Editing a minibinder against TerB

The target was the tellurite resistance protein TerB from Commensalibacter, or possibly one domain of it: MGFFDDFKNRLSGLTEEFKKFKNKDILNSVMAACAYIAAADGHIDPEEKRKMIGLVKNSPLISVYGADNAIKVFTEHADRFDFDFEIGKTEALRIISKHRGNSEIARLIIRAAIMIGNSDGNFDNNEKTAVRTIINELGENPSDFDL

The starting binder had 94 residues: QNIIFFIVMAIILAVDMAQEKGSGGISKEDAKKVAKAIVKVVDENKEDPKEVKEAIEALKKLIEKSSGYSKDAKKFVRRLVKEMVKELDKLEKQ

Here is the predicted structure of the unmutated complex.
Amino acid sequence: MGFFDDFKNRLSGLTEEFKKFKNKDILNSVMAACAYIAAADGHIDPEEKRKMIGLVKNSPLISVYGADNAIKVFTEHADRFDFDFEIGKTEALRIISKHRGNSEIARLIIRAAIMIGNSDGNFDNNEKTAVRTIINELGENPSDFDL
Amino acid sequence: QNIIFFIVMAIILAVDMAQEKGSGGISKEDAKKVAKAIVKVVDENKEDPKEVKEAIEALKKLIEKSSGYSKDAKKFVRRLVKEMVKELDKLEKQ
Repeated sequence: MGFFDDFKNRLSGLTEEFKKFKNKDILNSVMAACAYIAAADGHIDPEEKRKMIGLVKNSPLISVYGADNAIKVFTEHADRFDFDFEIGKTEALRIISKHRGNSEIARLIIRAAIMIGNSDGNFDNNEKTAVRTIINELGENPSDFDL
Repeated sequence: QNIIFFIVMAIILAVDMAQEKGSGGISKEDAKKVAKAIVKVVDENKEDPKEVKEAIEALKKLIEKSSGYSKDAKKFVRRLVKEMVKELDKLEKQ
């Protein structure tokens, strides 16, 4: 069984999963993940917020959907983290968990969050832990993602 | 529902698979077949090939800069996007 046959099978799975969710639900989960990564050490200060907004704004993945809308959604999550970390964490994981059991979408949410959050190459141990928590919440295997 | 968003996700899926396979596992013919399958979605949904070309070129650049992808995965995405552009050019001429 060759690469293309495997791709066809997984693309079919992705297609079926994609039908279950609106694009804005997937975007909401990616932005929630980005906010958690930005708050990985237990709080989000203005510098960390501005840094992540810059990464989201300049991501070609997000610009297809609408950078202004993505930044608005990210900021709503970030403000919850800023108000109270545990409230922010609980709400972010609740939104992300909607995709649990939909492996192709879940993996893409994880890949998108990593590409956006690690685009400058500076993931520290707290950020890696946040990403592993997100992966576990989605029911995926952290060893599948080179952190 | 934004079909360009789905197309971006399909490319990320293909590149993720190329990363998992490692070196030497993916032929030029495989990249061509993948490109045709993804561009078929563009055609079926009557999406503007010019907008799709812009999105997939931008995605290629993001993946090329990423530290999370191997040299082989980056080679694959360059080949995949090249083949997709060829297929999209055909749609523009119809």

The site was largely helical. The binder's first helix lay against target F3, F7, L11, L14 and F18, and also reached target L61, V64, L108 and M115. Target R10, R107 and R111 added positive charge to this hydrophobic surface. The binder's second helix met target F3, F4 and F7, and its third met target P60.

Every structure and binding outcome described here was computed, not measured. Each candidate was made from the parent sequence, the best binder up to that point, and compared with it.

The first candidate carried I4A+K33N, at positions that touched target V64 and F4, respectively. It was predicted to bind more weakly. Both new residues kept those partners, so the contacts did not explain the decline.

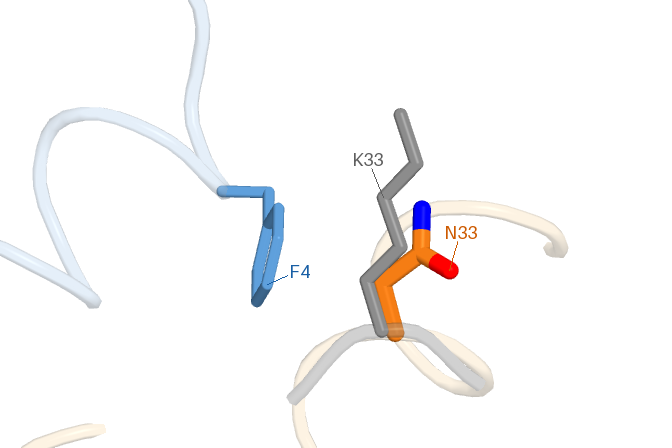
K33N beside target F4, with the old side chain gray, the new one orange and target residues blue. Only one of the repeated predictions is pictured each time, with dashes for its possible hydrogen bonds; the text goes by what most predictions agree on, which may be fewer bonds.

In M9F+L62Q, the methionine had rested against target L14, F18 and L108, and the leucine against target P60. Computed binding went up, and this became the parent sequence. Binder F9 lay among target F18, I26, L61 and L108, while binder Q62 hydrogen-bonded to target S59 and touched P60 and M115. The ring may have filled a hydrophobic hollow while the amide found a polar partner, but their contributions could not be separated.

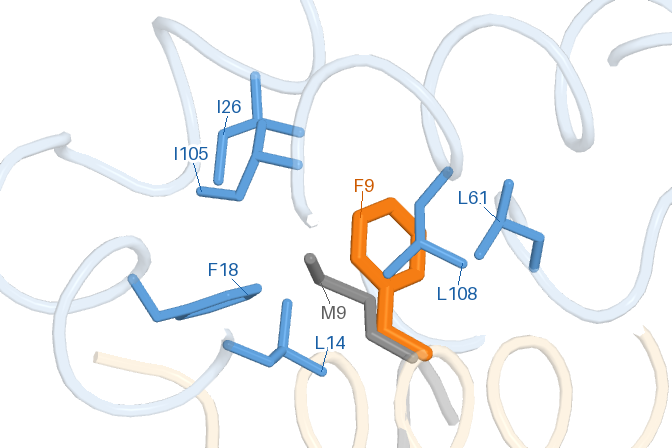
M9F among target L14, F18, I26, L61 and L108.

F6T+A55F replaced a ring lying against target L11, L14, T15 and F18, and an alanine that grazed target P60 and V64. The predicted effect was negative. Binder T6 made no lasting contact, and F55 only brushed target S63. Threonine was probably too small and polar to cover the surface beneath the ring.

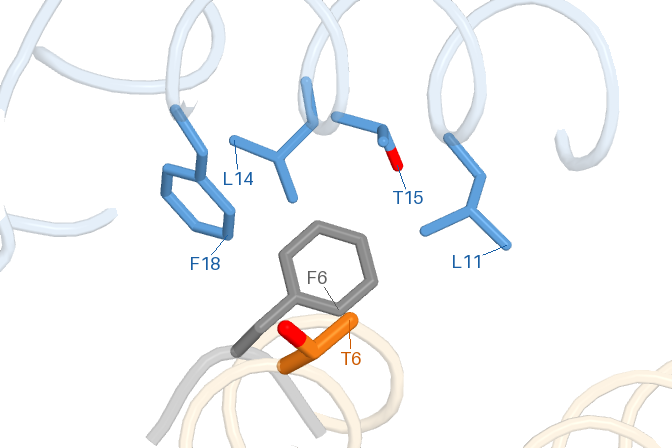
F6T beside target L11, L14, T15 and F18.

Next came Q1S+E20A. The glutamine had touched target N23 and hydrogen-bonded to the backbone of target F18, and the glutamate had formed salt bridges with target R10 and R107. Computed binding fell sharply. Binder S1 made a backbone hydrogen bond with target V64 instead, and A20 had no steady partner. Either the rearranged terminus or the shortened side chain at position 20 could have been responsible.

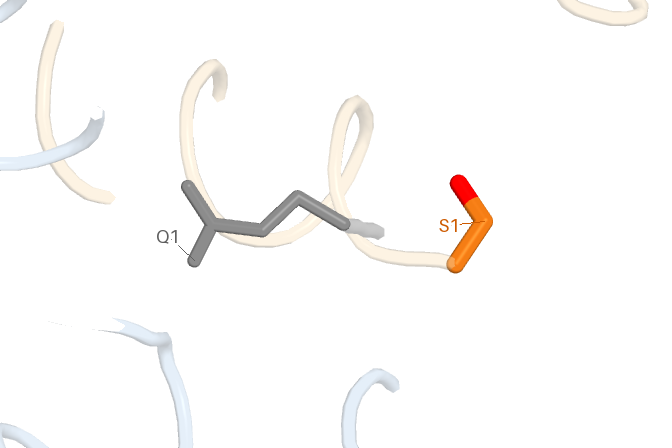
Q1S, with the old binder laid onto the new pose and no target residue near enough to draw.

In I4S+A55I+L59M+F76L, binder I4 had touched target V64 and binder F76 target F3, while the other two residues skimmed the surface around target P60. The candidate came out far behind in the prediction. Binder S4, I55 and L76 lacked steady contacts, and Q1 left target F18 and N23. Several small losses of packing may have added up.

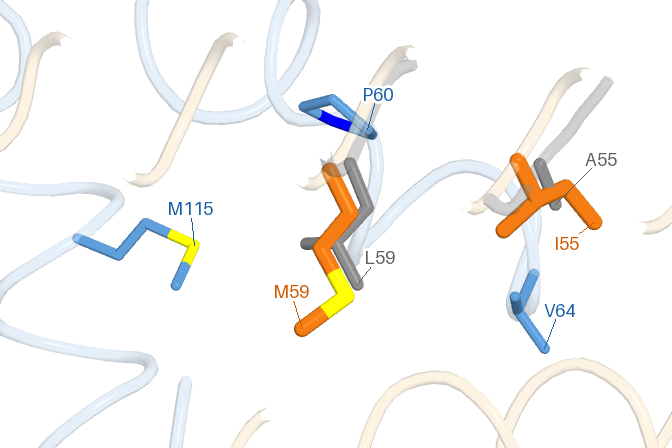
L59M and A55I near target P60, V64 and M115.

A18L+D30K altered two neighbors of target F3, the alanine touching it only lightly. Predicted binding was much weaker. Both positions kept similar contacts, and binder K21 gained a salt bridge with target D6, although binder Q1 again left target F18 and N23. Contacts at the edited positions offered no clear explanation.

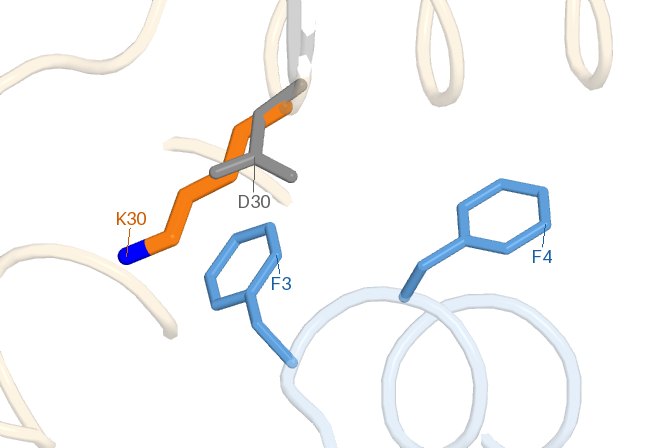
D30K beside target F3 and F4.

E20R+S66D+S67P+G68Y changed the glutamate paired with target R10 and R107, plus three loop residues, of which only S67 grazed the target, at N118 and G121. The candidate was predicted to bind more tightly and became the parent sequence. Binder R20 touched target D144 and binder Y68 lay against target R111, while the other new residues made only slight contact. The glutamate's salt bridges were evidently dispensable here. New packing or a loop stiffened by proline may have compensated.

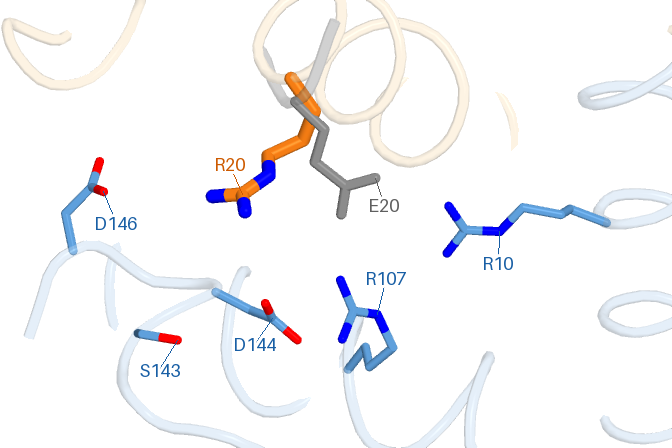
E20R near target R10, R107 and D144.

F5L+Y68K replaced two rings, the first against target F18, N23, I26 and L61, the second against target R111. Computed binding was about the same, and the edits were not kept. Binder L5 held most of the old contacts, exchanging target L61 for Y65, while binder K68 just reached target N118. Leucine seemed an adequate hydrophobic substitute, and the tyrosine did not appear essential.

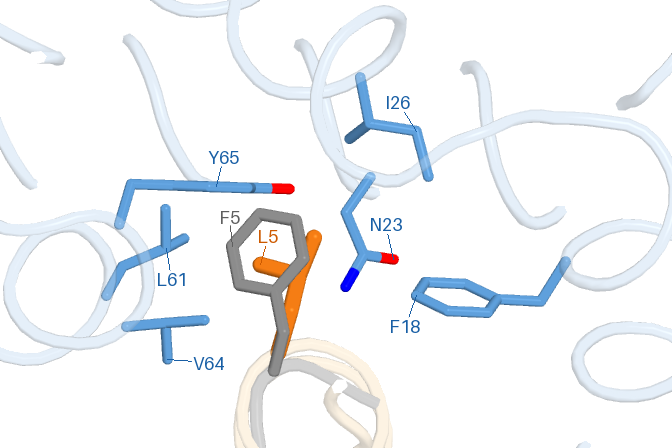
F5L among target F18, N23, I26, L61 and Y65.

F6I+D66V changed the ring spanning target L11, L14, T15 and F18, and an aspartate that brushed target M115. It came out behind in the prediction. Binder V66 settled against target M115 and N118, but binder I6 retained only target F18. Like threonine, isoleucine branches close to the backbone, a shape that may have reached this surface poorly.

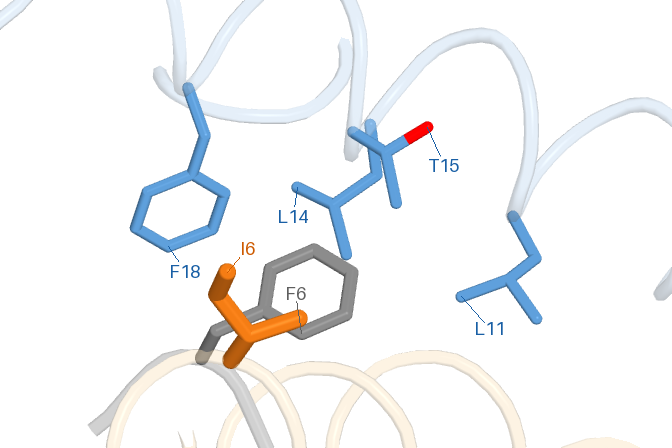
F6I beside target L11, L14, T15 and F18.

In I12L+L59F, the isoleucine had touched target L61, L108, R111 and M115, whereas the leucine scarcely reached target P60 and M115. The predicted effect was positive, and both edits entered the parent sequence. Binder L12 kept target L108 and R111, and binder F59 took over target L61 and M115. The edits may have been complementary, with the larger ring letting the third helix share the hydrophobic packing.

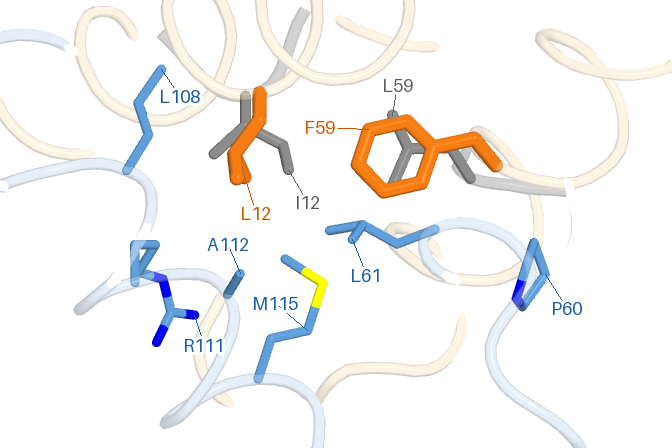
I12L and L59F among target P60, L61, L108, R111 and M115.

I4A+K21Y replaced an isoleucine resting on target V64 and a lysine grazing target F3. The prediction hardly moved, so the parent sequence stayed. Binder Y21 lay against target F3 and hydrogen-bonded to target D6, while binder A4 nearly lost target V64. A gain and a loss may have cancelled, or both may have been minor.

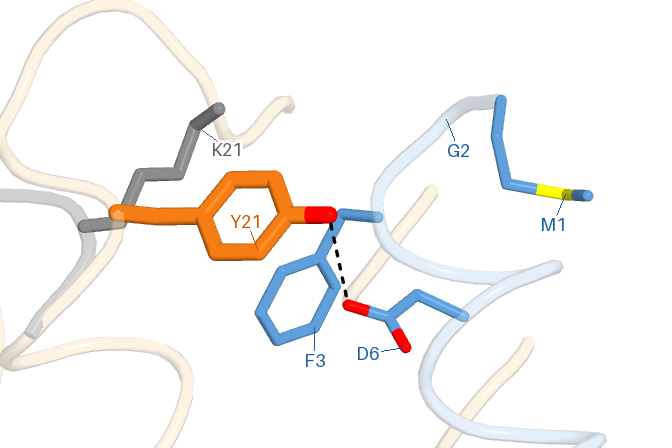
K21Y near target F3 and D6.

V8L+K21Y paired the same lysine edit with a change to the valine touching target L61 and V64. It came out level in the prediction and was set aside. Binder L8 kept both partners, and Y21 again engaged target F3 and D6. The longer leucine reached no new residue, which may be why it brought no evident benefit.

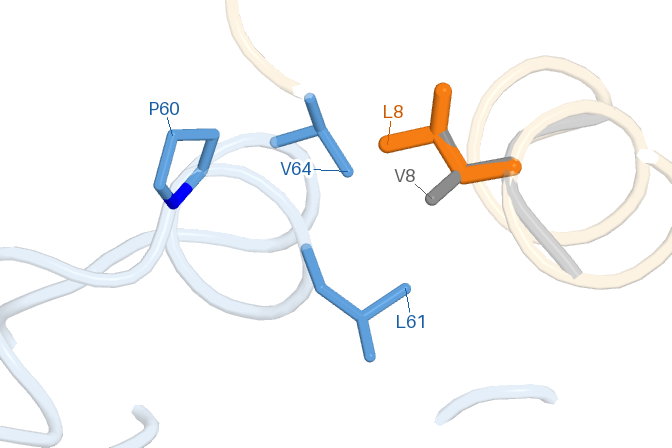
V8L beside target P60, L61 and V64.

In F5N+K33D+A37I+Y68K, the phenylalanine had touched target N23, I26, V64 and Y65, the lysine and alanine target F4, and the tyrosine target R111. Computed binding dropped steeply. Binder I37 spread across target F4, F7, K8 and L11, but binder N5 kept only target N23, and binder Q62 lost target S59. A polar amide in the hydrophobic setting of position 5 was a plausible cause, though the other edits could have contributed.

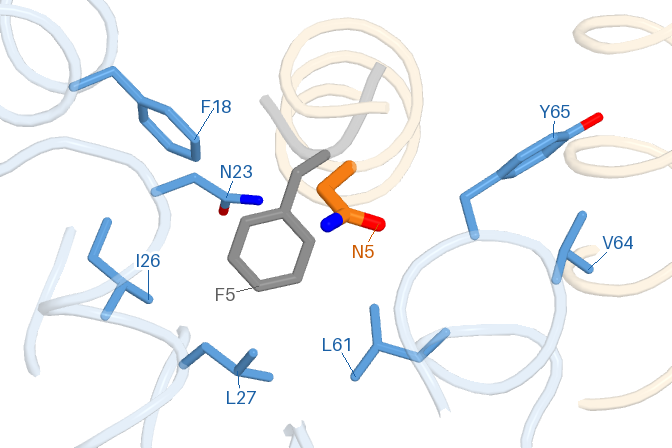
F5N among target N23, I26, V64 and Y65.

K21Y+A35G changed the lysine near target F3 and an alanine with no steady target contact. Predicted binding was essentially unchanged, and neither edit was retained. Binder Y21 again met target F3 and D6, while binder G35 stayed out of contact. Having appeared in three neutral combinations, the tyrosine's extra contacts probably added little.

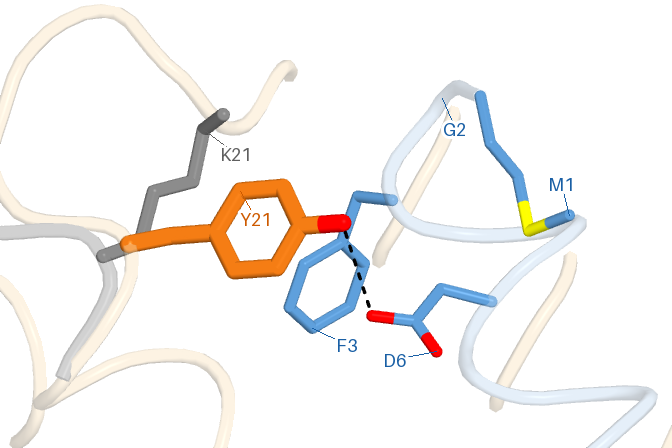
K21Y beside target M1, G2, F3 and D6.

F9W+Y68S enlarged the ring lodged among target F18, I26, L61 and L108 and removed the one on target R111. The predicted effect was strongly negative. Binder W9 reached target V30 and A112 but lost F18, and binder S68 made only glancing contacts. Binder F5, V8 and Q62 each lost an interaction too, suggesting that tryptophan's bulk disturbed the surrounding fit.

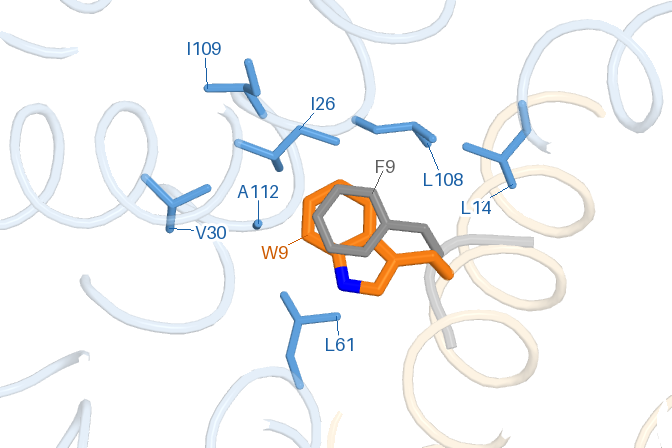
F9W among target I26, V30, L61, L108 and A112.

In F6Y+R20Q, the ring had covered target L11, L14, T15 and F18, and the arginine now sat near the like charges of target R10 and R107. Computed binding held steady, leaving the parent sequence in place. Binder Y6 lost target L11 but kept the rest and hydrogen-bonded to T15, while binder Q20 brushed target D144. Tyrosine apparently preserved enough packing, and easing the charge repulsion brought no visible net gain.

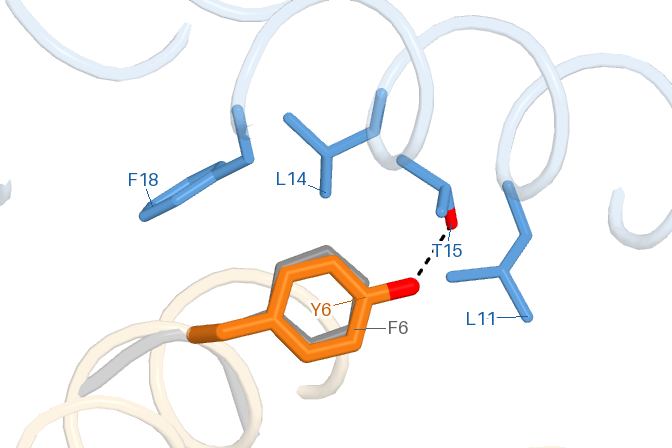
F6Y beside target L11, L14, T15 and F18.

N2D+F6L changed that same ring and an asparagine that touched target N23 and hydrogen-bonded to it through the binder backbone. The predicted effect was neutral, and the edits were dropped. Binder D2 kept the hydrogen bond, and L6 held target L14, T15 and F18. Reach therefore seemed to matter more than aromaticity at position 6.

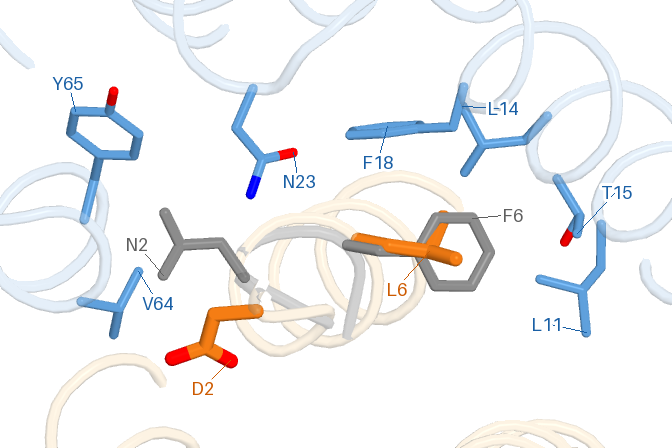
F6L and N2D with target L14, T15, F18, N23 and V64.

F5N+D30Y replaced the ring against target N23, I26, V64 and Y65 and the aspartate against target F3. The candidate was predicted to bind far more weakly. Binder Y30 touched target F3 and F4, but binder N5 made only faint contacts. A second large decline with asparagine, alongside a different edit, strengthened the inference that position 5 needed a hydrophobic side chain.

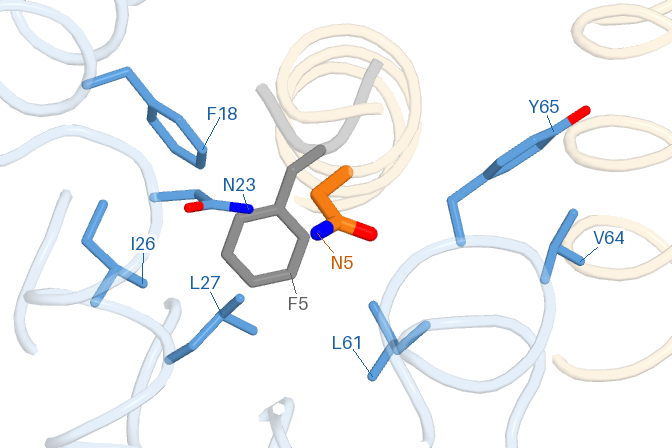
F5N near target F18, N23, L27 and L61.

The best design combined M9F+L62Q, E20R+S66D+S67P+G68Y and I12L+L59F. It came out far ahead of the starting binder in the prediction, with a confidently modelled interface. Its sequence was: QNIIFFIVFAILLAVDMAQRKGSGGISKEDAKKVAKAIVKVVDENKEDPKEVKEAIEAFKKQIEKDPYYSKDAKKFVRRLVKEMVKELDKLEKQ

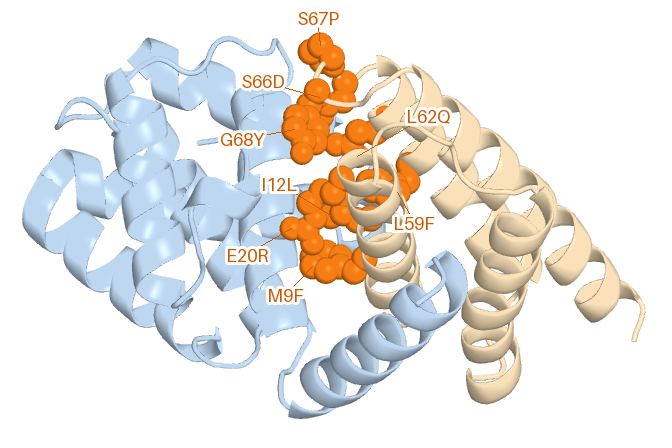
The whole final complex, with the target pale blue, the binder pale orange and side chains that differ from the start as orange spheres.

The predictions favored a hydrophobic face on the binder's first helix. Position 5 suited phenylalanine or leucine against target I26 and Y65. Position 6 accepted phenylalanine, tyrosine or leucine against target L14, T15 and F18, and position 9 suited phenylalanine between target F18, L61 and L108. Around these, the favored design placed leucine at 12 against target L108, phenylalanine at 59 against target L61 and M115, and glutamine at 62 to hydrogen-bond with target S59. Binder L13, M17 and V34, never edited, covered target F7, while binder D16 and D66 formed salt bridges with target R111.

The predictions disfavored candidates with asparagine at binder position 5, threonine or isoleucine at 6, tryptophan at 9 or alanine at 20, as well as those with lysine or tyrosine at 30 or reduced packing at both 4 and 76. Because edits always came in groups, these preferences remained inferences. Overall, computed binding favored hydrophobic side chains sized to fit the central surface, and extra contacts at the edge did not make up for losing that fit.